# Reshaping a nanobody paratope against an antibiotic biosynthesis monooxygenase

The target was an alphaproteobacterial antibiotic biosynthesis monooxygenase, possibly one domain of a longer protein. The binder was a nanobody, a single antibody domain of 119 residues. Every structure and every outcome below was computed; no binding was measured. Numbering is sequential along each chain, not an antibody scheme.

Target sequence: MVFEIARLTIDPPRAAEFEAAVAQAESLFRADAGCTGFALQRVEEEAGGYQLVVGWTSIAAHNDVFRATQNFQDWRALAGPFFTEPPQVIHTSTVIGTVSIA

Starting nanobody sequence: QVKLQESGGGLVQPGESLTLSCAVSVRGFNVFETGWYRQAPGKQREMVASIELFGIIFYLDSVKGRFTVSRDNTKNTVKLQMNSLKPEDTAIYYCNAWGFPHRGFLDYWGQGTQVTVSS

Modelled complex:
């Protein structure tokens, strides 16, 4: 199990509209069998900065399976118009401690 | 305006090959991610092959080893070589280019080209 960590940058006046779009898109992720959790976090130090955190059964479940689906196409159509730069994405594994995102 | 025009579709027998081509009339094509998607009747549209920024290539598992995607940034084209075609490859194939040229999100689709592999 891994976490997708996506740093997202949007225009600050559009924050409420962006958050609503991500809320609408949540089901696109959760419908995928590889998705184990979903959260959008606001970066407190940066107006318009966000971190999308998605649990995946594996990196391949995200990159090879989910990204090939209609749901990914729908996600980028919903959220993409808000991004002022390309999302920056890494994957993490928990080495110490416990993290739970449902 | 921006146009993505697919060509090369048609009717073939199982085991035969086709080459799809997409002409992309967009400034700065080299900064777009591009690739091929397909949709069979009653199915969702799925990615077949994509070339991401920095050249990373992805294939749908069922086409790996049979299909090859390539792009030519000087001719603004993207191609899909489809070998060992099977009836399950029957679909409308779409060219796509998307990305963040300059400062905005852009996501362009072609009209599609039919590929039919007889059963």

## The site at the start

The nanobody sat on a helical stretch of the target containing Gln70, Gln73 and Arg76, and on the neighbouring segment from Gly80 to Pro87. Its framework supplied much of the footing. Binder Tyr37 lay against Gln73 and hydrogen-bonded to Arg76, Gln44 rested on Gln70, and Met47 covered Ala68 while pairing with it backbone to backbone. Arg45 made hydrogen bonds to Gln70 and Gln73, and Trp109 also lay against Gln73.

The third loop (CDR3) did the rest. Trp98 covered Phe72 and Arg76, Phe100 sat among Phe83, Pro86 and Pro87, and Phe105 lay over Arg76, Gly80 and Pro81. Asn96 hydrogen-bonded to Arg76, and Asp107 formed a salt bridge with it. Each round changed one or two binder residues in the best design so far.

## 1. E52L and W98F

The first round replaced Glu52, in the second loop (CDR2), with leucine and Trp98 with phenylalanine. Predicted affinity decreased sharply, and the starting design was kept. Glu52 had only grazed the target's Arg67, whereas Trp98 had covered Phe72 and Arg76. The model found no dependable placement for the variant, so its new contacts cannot be read. One possible factor is that leucine lacks the negative charge that glutamate offered near Arg67.

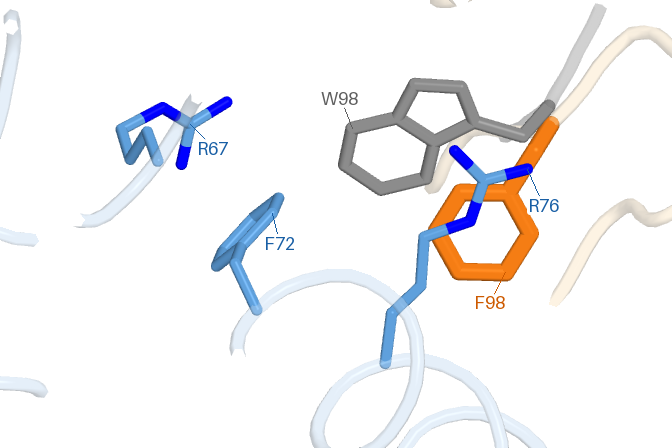
Close-up of W98F near target residues Arg67, Phe72 and Arg76, with the old side chain in gray, the new one in orange and the target's residues in blue. Here and below, any dashes link polar atoms that lie close in one sampled model; the text follows the consensus of the predictions, so the two can differ.

## 2. F58W and F105I

Phe58 in CDR2 became tryptophan and Phe105 in CDR3 became isoleucine. The predicted effect was strongly negative, so neither change was retained. Phe58 had made slight contact with Asp64, while Phe105 had covered Arg76, Gly80 and Pro81. With no trustworthy pose for the pair, the cause stays open, though isoleucine's lack of an aromatic ring may have weakened the cover over that patch.

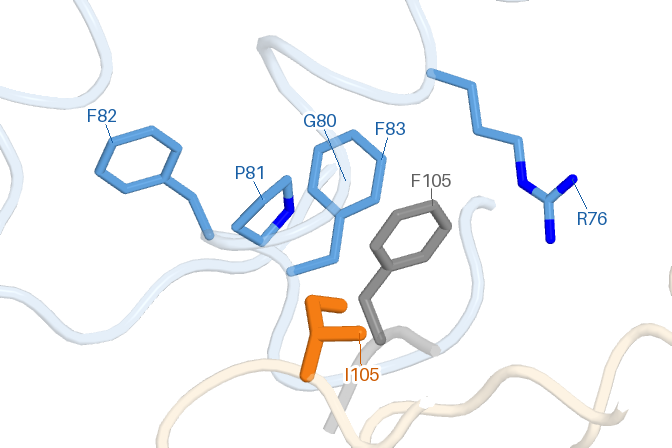
Close-up of F105I with target residues Arg76, Gly80, Pro81, Phe82 and Phe83.

## 3. W98Q and F105A

Here two large CDR3 aromatics were replaced together, Trp98 by glutamine and Phe105 by alanine. By the model, the variant was far less likely to bind than the best design so far, which remained the start. The original side chains had shared Arg76, with Trp98 also reaching Phe72 and Phe105 reaching Gly80 and Pro81. The variant's own contacts could not be resolved. The likely difficulty was the loss of both rings at once, but the pair does not show which mattered more.

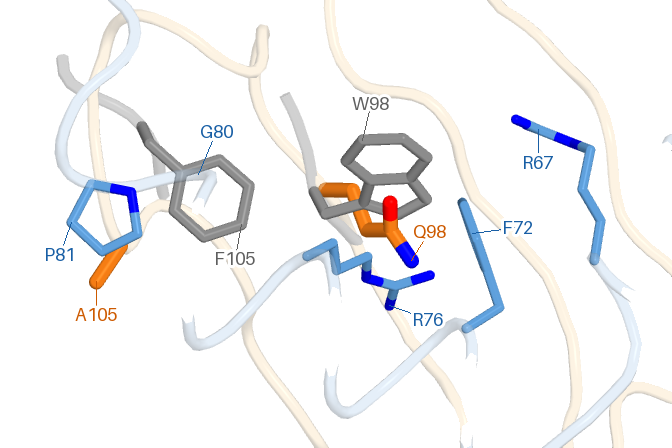
Close-up of F105A and W98Q, laid onto the earlier design's pose, with target residues Arg67, Phe72, Arg76, Gly80 and Pro81.

## 4. E52W and F100M

This round put tryptophan at position 52 and methionine at position 100. Predicted affinity again fell by a large margin, and both changes were dropped. Glu52 had been a light neighbour of Arg67; Phe100 had been buried against Phe83, Pro86 and Pro87. No reliable pose emerged. As with leucine in the first round, tryptophan removed the negative charge facing Arg67, which may have contributed.

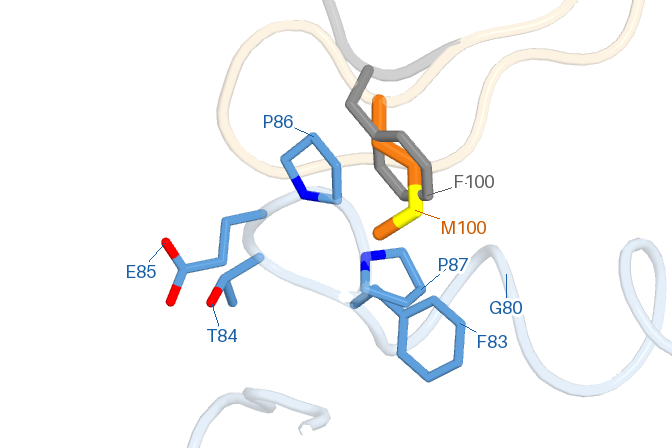
Close-up of F100M, laid onto the earlier design's pose, with target residues Gly80, Phe83, Thr84, Glu85, Pro86 and Pro87.

## 5. F100L and F105W

Phe100 was shortened to leucine while Phe105 was enlarged to tryptophan. The model judged the result much less likely to bind, and the starting design stood. Before the change, Phe100 had covered Phe83, Pro86 and Pro87, and Phe105 had covered Arg76, Gly80 and Pro81. The new arrangement was too uncertain to interpret. Tryptophan keeps the aromatic character but is bulkier than phenylalanine, so poor fit at position 105 is a plausible, unproven reason.

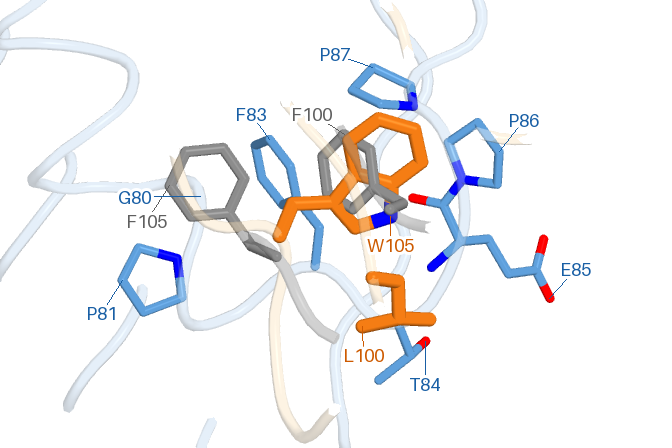
Close-up of F105W and F100L with target residues Gly80, Pro81, Phe83, Thr84, Glu85, Pro86 and Pro87.

## 6. N96R and D107S

Two CDR3 partners of the target's Arg76 were changed: Asn96 to arginine and Asp107 to serine. The predicted effect was negative and large, so the best design so far was unchanged. Asn96 had given a hydrogen bond to Arg76, and Asp107 a salt bridge. Although the model offered no firm pose, the charges suggest an explanation: the pair placed a positive residue near Arg76 and took away a negative one.

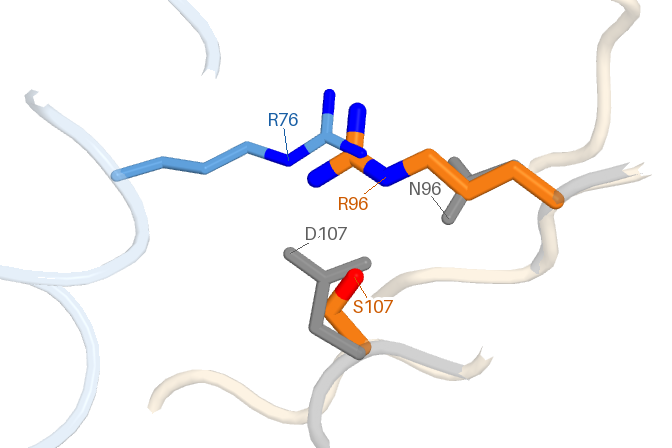
Close-up of N96R and D107S, laid onto the earlier design's pose, with target residue Arg76.

## 7. F105A

Phe105 was changed to alanine, this time alone. Predicted affinity decreased plainly, though less drastically than when W98Q accompanied it, and the change was not kept. Alanine still touched Gly80 and paired with its backbone, but the contacts with Arg76 and Pro81 disappeared. Elsewhere, Phe58 gained contacts with Asn63 and Arg67, Lys64 gained a salt bridge with Asp64, and Trp109 lost Gln73. These gains apparently did not make up for the missing phenylalanine surface.

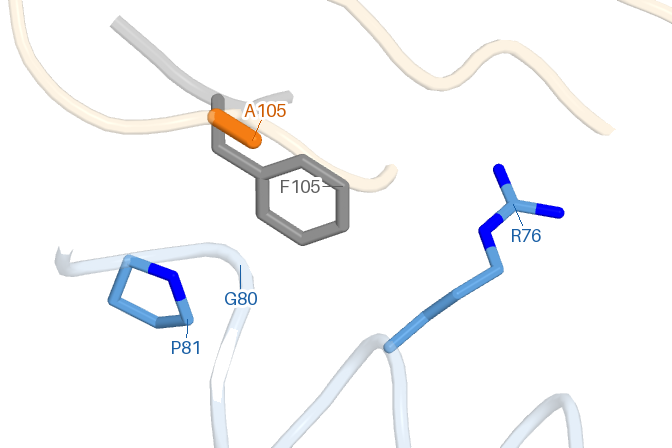
Close-up of F105A with target residues Arg76, Gly80 and Pro81.

## 8. F105L and D107A

Leucine replaced Phe105 and alanine replaced Asp107. By the model, this variant was far less likely to bind, and the start remained the reference. Phe105 had lain over Arg76, Gly80 and Pro81, next to the salt bridge between Asp107 and Arg76. The variant had no settled pose. Alanine carries no charge with which to answer Arg76, a probable part of the loss, although leucine's share cannot be separated.

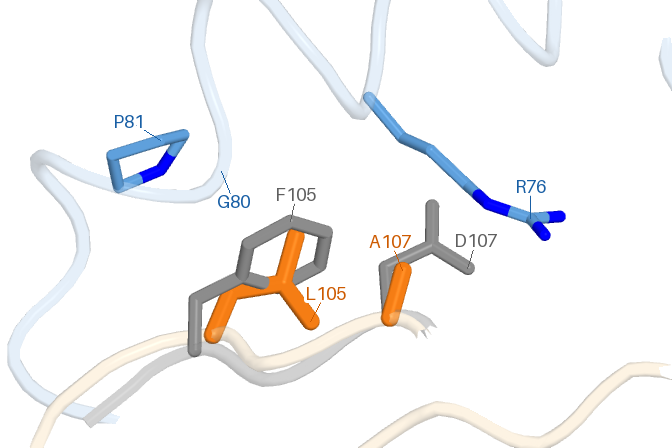
Close-up of F105L and D107A, laid onto the earlier design's pose, with target residues Arg76, Gly80 and Pro81.

## 9. N96Y and R103F

Asn96 became tyrosine and Arg103, also in CDR3, became phenylalanine. A steep drop in predicted affinity followed, and neither change was carried forward. Asn96 had hydrogen-bonded to Arg76, while Arg103 had only skimmed Phe83 and Thr84. The model could not place the variant with confidence. Both new side chains are aromatic, and tyrosine is much larger than asparagine, so crowding near position 96 is possible but unconfirmed.

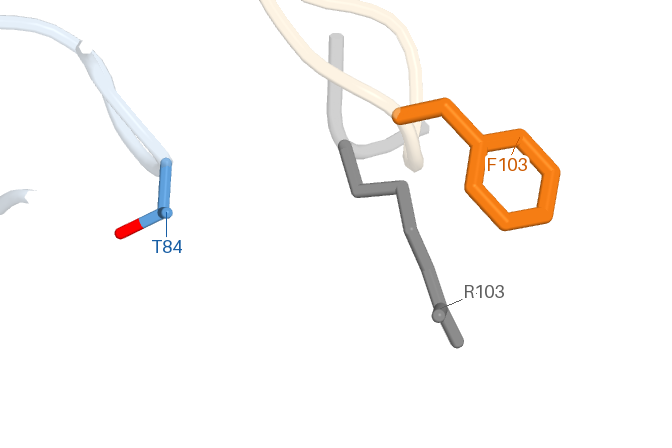
Close-up of R103F, laid onto the earlier design's pose, with target residue Thr84.

## 10. R103L and D107W

Arg103 was exchanged for leucine and Asp107 for tryptophan. The predicted effect was once more strongly negative, leaving the starting design in place. Arg103 had made marginal contact with Phe83 and Thr84; Asp107 had held Arg76 through opposite charge. No dependable pose was available for the new residues. Tryptophan cannot replace aspartate's negative charge, which offers a reasonable, partial explanation.

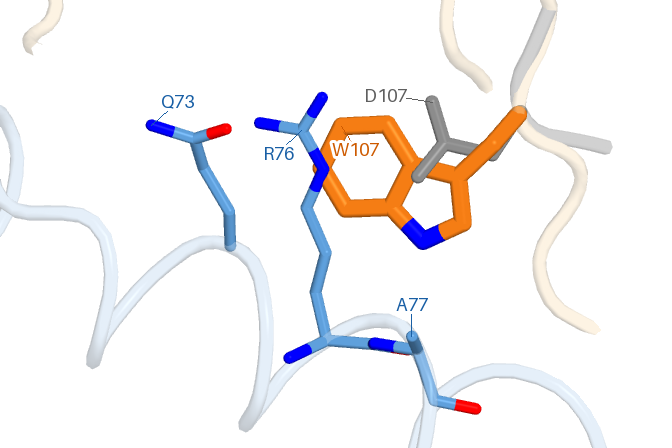
Close-up of D107W, laid onto the earlier design's pose, with target residues Gln73, Arg76 and Ala77.

## 11. W98F and L106H

Trp98 became phenylalanine again, now alongside Leu106 to histidine. Predicted affinity increased, and both changes were carried forward as the best design so far. The binder shifted on the target. Phe98 kept Arg76 but gave up Phe72, and His106 touched Pro81, where Leu106 had made no steady contact. Glu33 in the first loop (CDR1) gained a salt bridge with Arg76, Leu53 reached Pro86, and Phe58 reached Asn63. In exchange, the hydrogen bonds from Tyr37 and Asn96 to Arg76 were lost, as was Phe100's contact with Phe83. The new opposite-charge pairing probably helped, but the credit cannot be divided between the two changes.

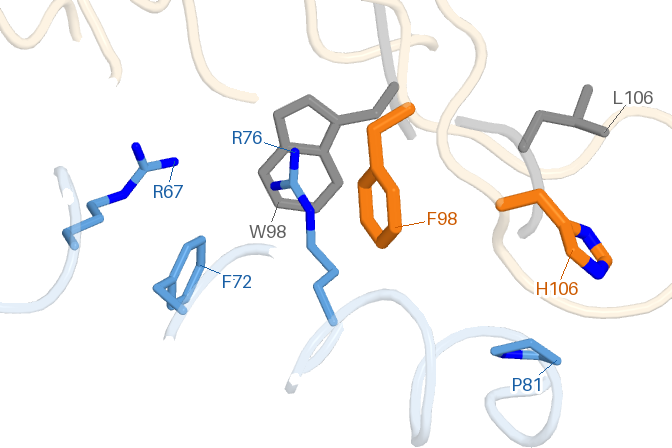
Close-up of W98F and L106H with target residues Arg67, Phe72, Arg76 and Pro81.

## 12. L53M and D107Q

Starting from the shifted design, Leu53 was changed to methionine and Asp107 to glutamine. The model rated the variant much less likely to bind, and it was set aside. Leu53 had been resting on Pro86, and Asp107 still bridged to Arg76. The variant's pose was too doubtful to show what replaced them. Glutamine is polar but uncharged, so losing the attraction to Arg76 may again have mattered.

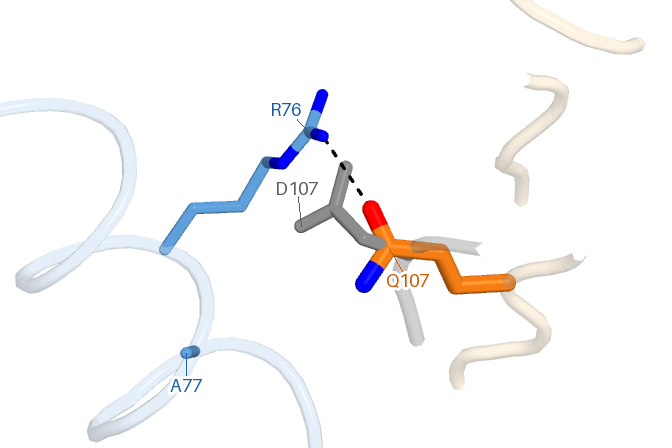
Close-up of D107Q with target residues Arg76 and Ala77.

## 13. G99M

Gly99 in CDR3 was replaced by methionine. The predicted effect was positive, and G99M joined W98F and L106H in the best design so far. Neither glycine nor methionine had a steady contact with the target, so any benefit was indirect. Phe32 in CDR1 came to rest on Pro86 as Leu53 left it, and Lys64 formed a salt bridge with Asp64. That extra opposite-charge pair may account for some of the improvement; how residue 99 brought it about is not evident.

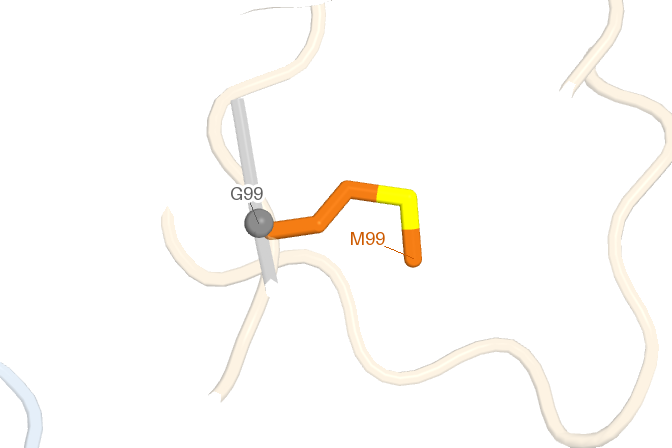
Close-up of G99M, with no target residue close enough to be drawn.

## 14. R103G

Arg103 was reduced to glycine. Predicted affinity decreased greatly, and the arginine was kept. In the current pose Arg103 had no steady target contact, and Gly103 merely brushed Pro81. The contacts therefore do not explain so large a loss. Removal of a positive charge and a more flexible loop are both possible influences.

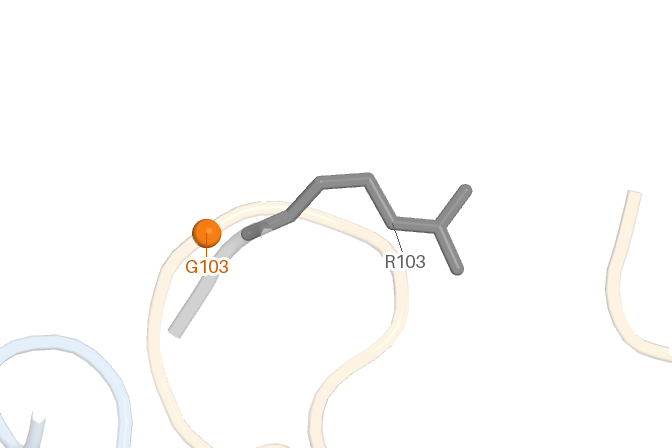
Close-up of R103G, with no target residue close enough to be drawn.

## 15. P101R and R103G

The same glycine was tried with a second change, Pro101 to arginine. Together they were more likely to bind, by the model, and both entered the best design so far. Arg101 had no steady target contact; Gly103 lightly touched Pro81, Phe83 and Thr84. Ser50 in CDR2 gained a hydrogen bond to Arg67. Since R103G alone had fared badly, its success here depended on P101R, perhaps because the pair preserved the loop's net charge. P101R was never tested by itself.

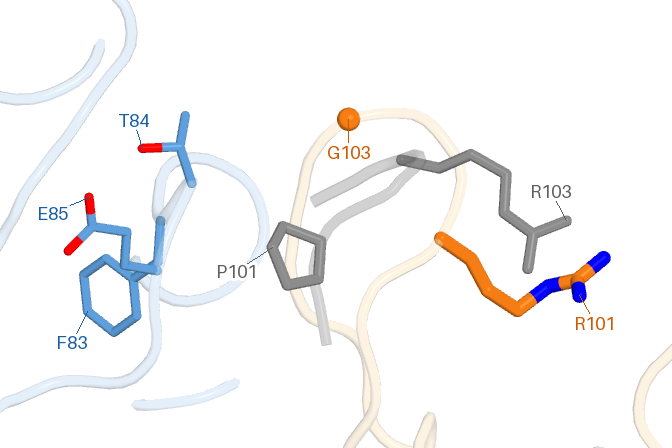
Close-up of R103G and P101R with target residues Phe83, Thr84 and Glu85.

## 16. S50T and F105V

Ser50 became threonine and Phe105 became valine. The predicted effect was strongly negative, and neither was adopted. Ser50 had hydrogen-bonded to Arg67. Phe105 had paired with the backbone of Gly80 and covered Gly80, Phe83, Glu85 and Pro86. Both new residues were left without steady target contacts. Valine's smaller, non-aromatic surface is a likely contributor, whereas threonine retains a hydroxyl group, so its effect is harder to infer.

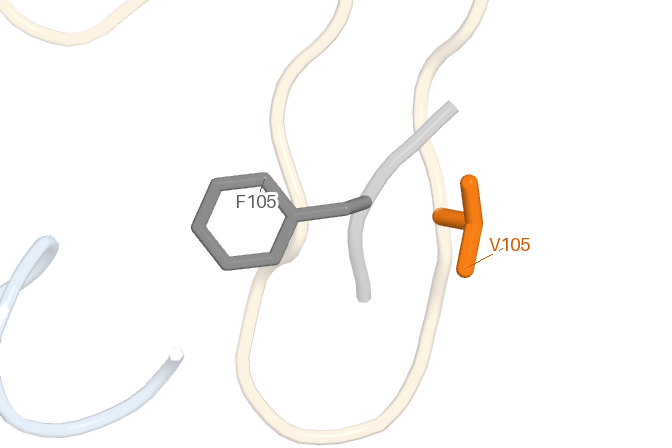
Close-up of F105V, with the old binder laid onto the new pose and no target residue close enough to be drawn.

## 17. F100L and H106Y

Phe100 was changed to leucine and His106 to tyrosine. Predicted affinity was essentially unchanged, so the existing residues were retained. Phe100 had rested on Thr84; Leu100 made only faint contact with Phe83 and Thr84. Tyr106 kept the contact with Pro81 that His106 had made. An aromatic ring at position 106 seems to suit that proline, while a small cost and a small gain could also have cancelled.

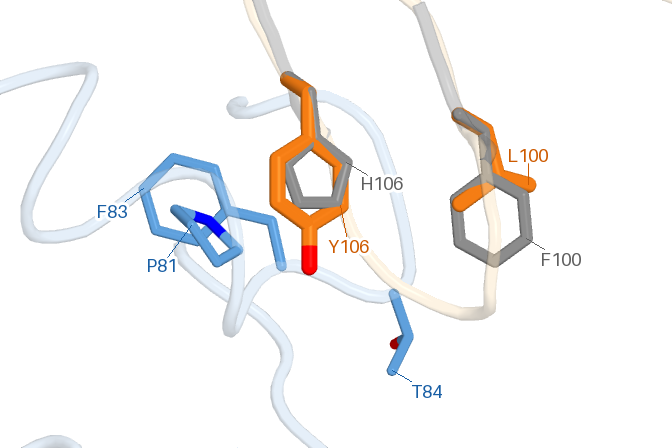
Close-up of F100L and H106Y with target residues Pro81, Phe83 and Thr84.

## 18. F32H and F98L

Phe32 became histidine and Phe98 became leucine. By the model, the variant was far less likely to bind, and it was rejected. Yet His32 still touched Pro86 and Leu98 still touched Arg76. Tyr37 even gained a hydrogen bond to Arg76, while Ser50 lost its bond to Arg67. The listed contacts do not account for the size of the drop; histidine's greater polarity and leucine's missing ring may have made those contacts less favourable.

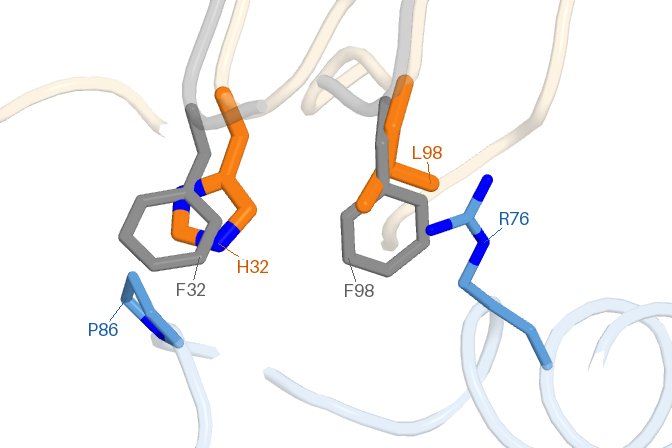
Close-up of F32H and F98L with target residues Arg76 and Pro86.

## 19. F58Y

Phe58 was changed to tyrosine, which adds a hydroxyl group to the same ring. The model predicted no meaningful difference in affinity, and phenylalanine stayed. Both residues lay against Asn63 and Arg67. Ser50's hydrogen bond to Arg67 vanished without a clear penalty, which suggests that the shared aromatic surface counted for more than that bond.

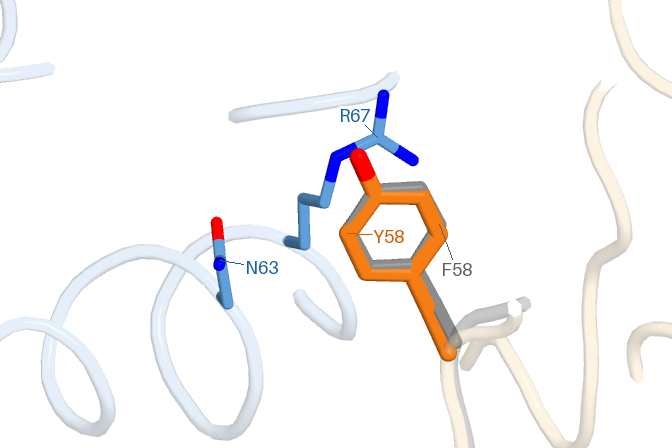
Close-up of F58Y with target residues Asn63 and Arg67.

## The best design overall

The best design was the one reached in Round 15, carrying W98F, G99M, P101R, R103G and L106H. The model predicted much stronger binding than for the start and was confident of the interface, though whether the design binds in reality is unknown.

Final nanobody sequence: QVKLQESGGGLVQPGESLTLSCAVSVRGFNVFETGWYRQAPGKQREMVASIELFGIIFYLDSVKGRFTVSRDNTKNTVKLQMNSLKPEDTAIYYCNAFMFRHGGFHDYWGQGTQVTVSS

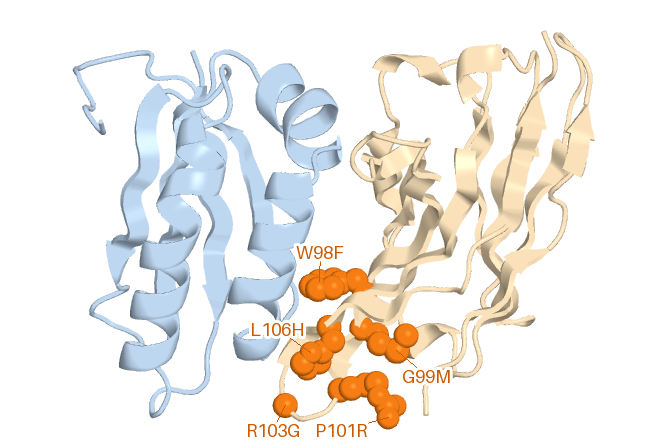
The whole final complex, with the target in pale blue, the binder in pale orange and the side chains that differ from the start shown as orange spheres.

## What this target wants from a binder

The predictions favor negative charge facing the target's two arginines. In the final model, Asp107 and Glu33 bridge to Arg76, while Glu33 and Glu52 bridge to Arg67. Every uncharged replacement at 107 or 52 belonged to a pair that lost heavily, so the case is consistent but not isolated. Adding positive charge near Arg76 is best avoided.

Position 105 favors phenylalanine, over Gly80 and the segment from Phe83 to Pro86. Alanine alone was worse, and isoleucine, leucine, valine and tryptophan all failed in pairs. Phenylalanine also served at 98, against Arg76, once histidine was at 106; glutamine and leucine at 98 appeared only in failed pairs. Position 106 accepts histidine or tyrosine beside Pro81, and position 58 accepts phenylalanine or tyrosine beside Asn63 and Arg67. Phenylalanine at 32 suits Pro86, though histidine was tried there only with another change. Position 100 is more forgiving: leucine was tolerated late, alongside tyrosine at 106.

Loop residues without direct contacts still matter. Methionine at 99 helped alone, whereas glycine at 103 helped only with arginine at 101. Ser50's hydrogen bond appears dispensable. The framework contacts of Tyr37, Gln44, Arg45 and Met47 persisted but were never tested by substitution, so they are best preserved rather than assumed essential.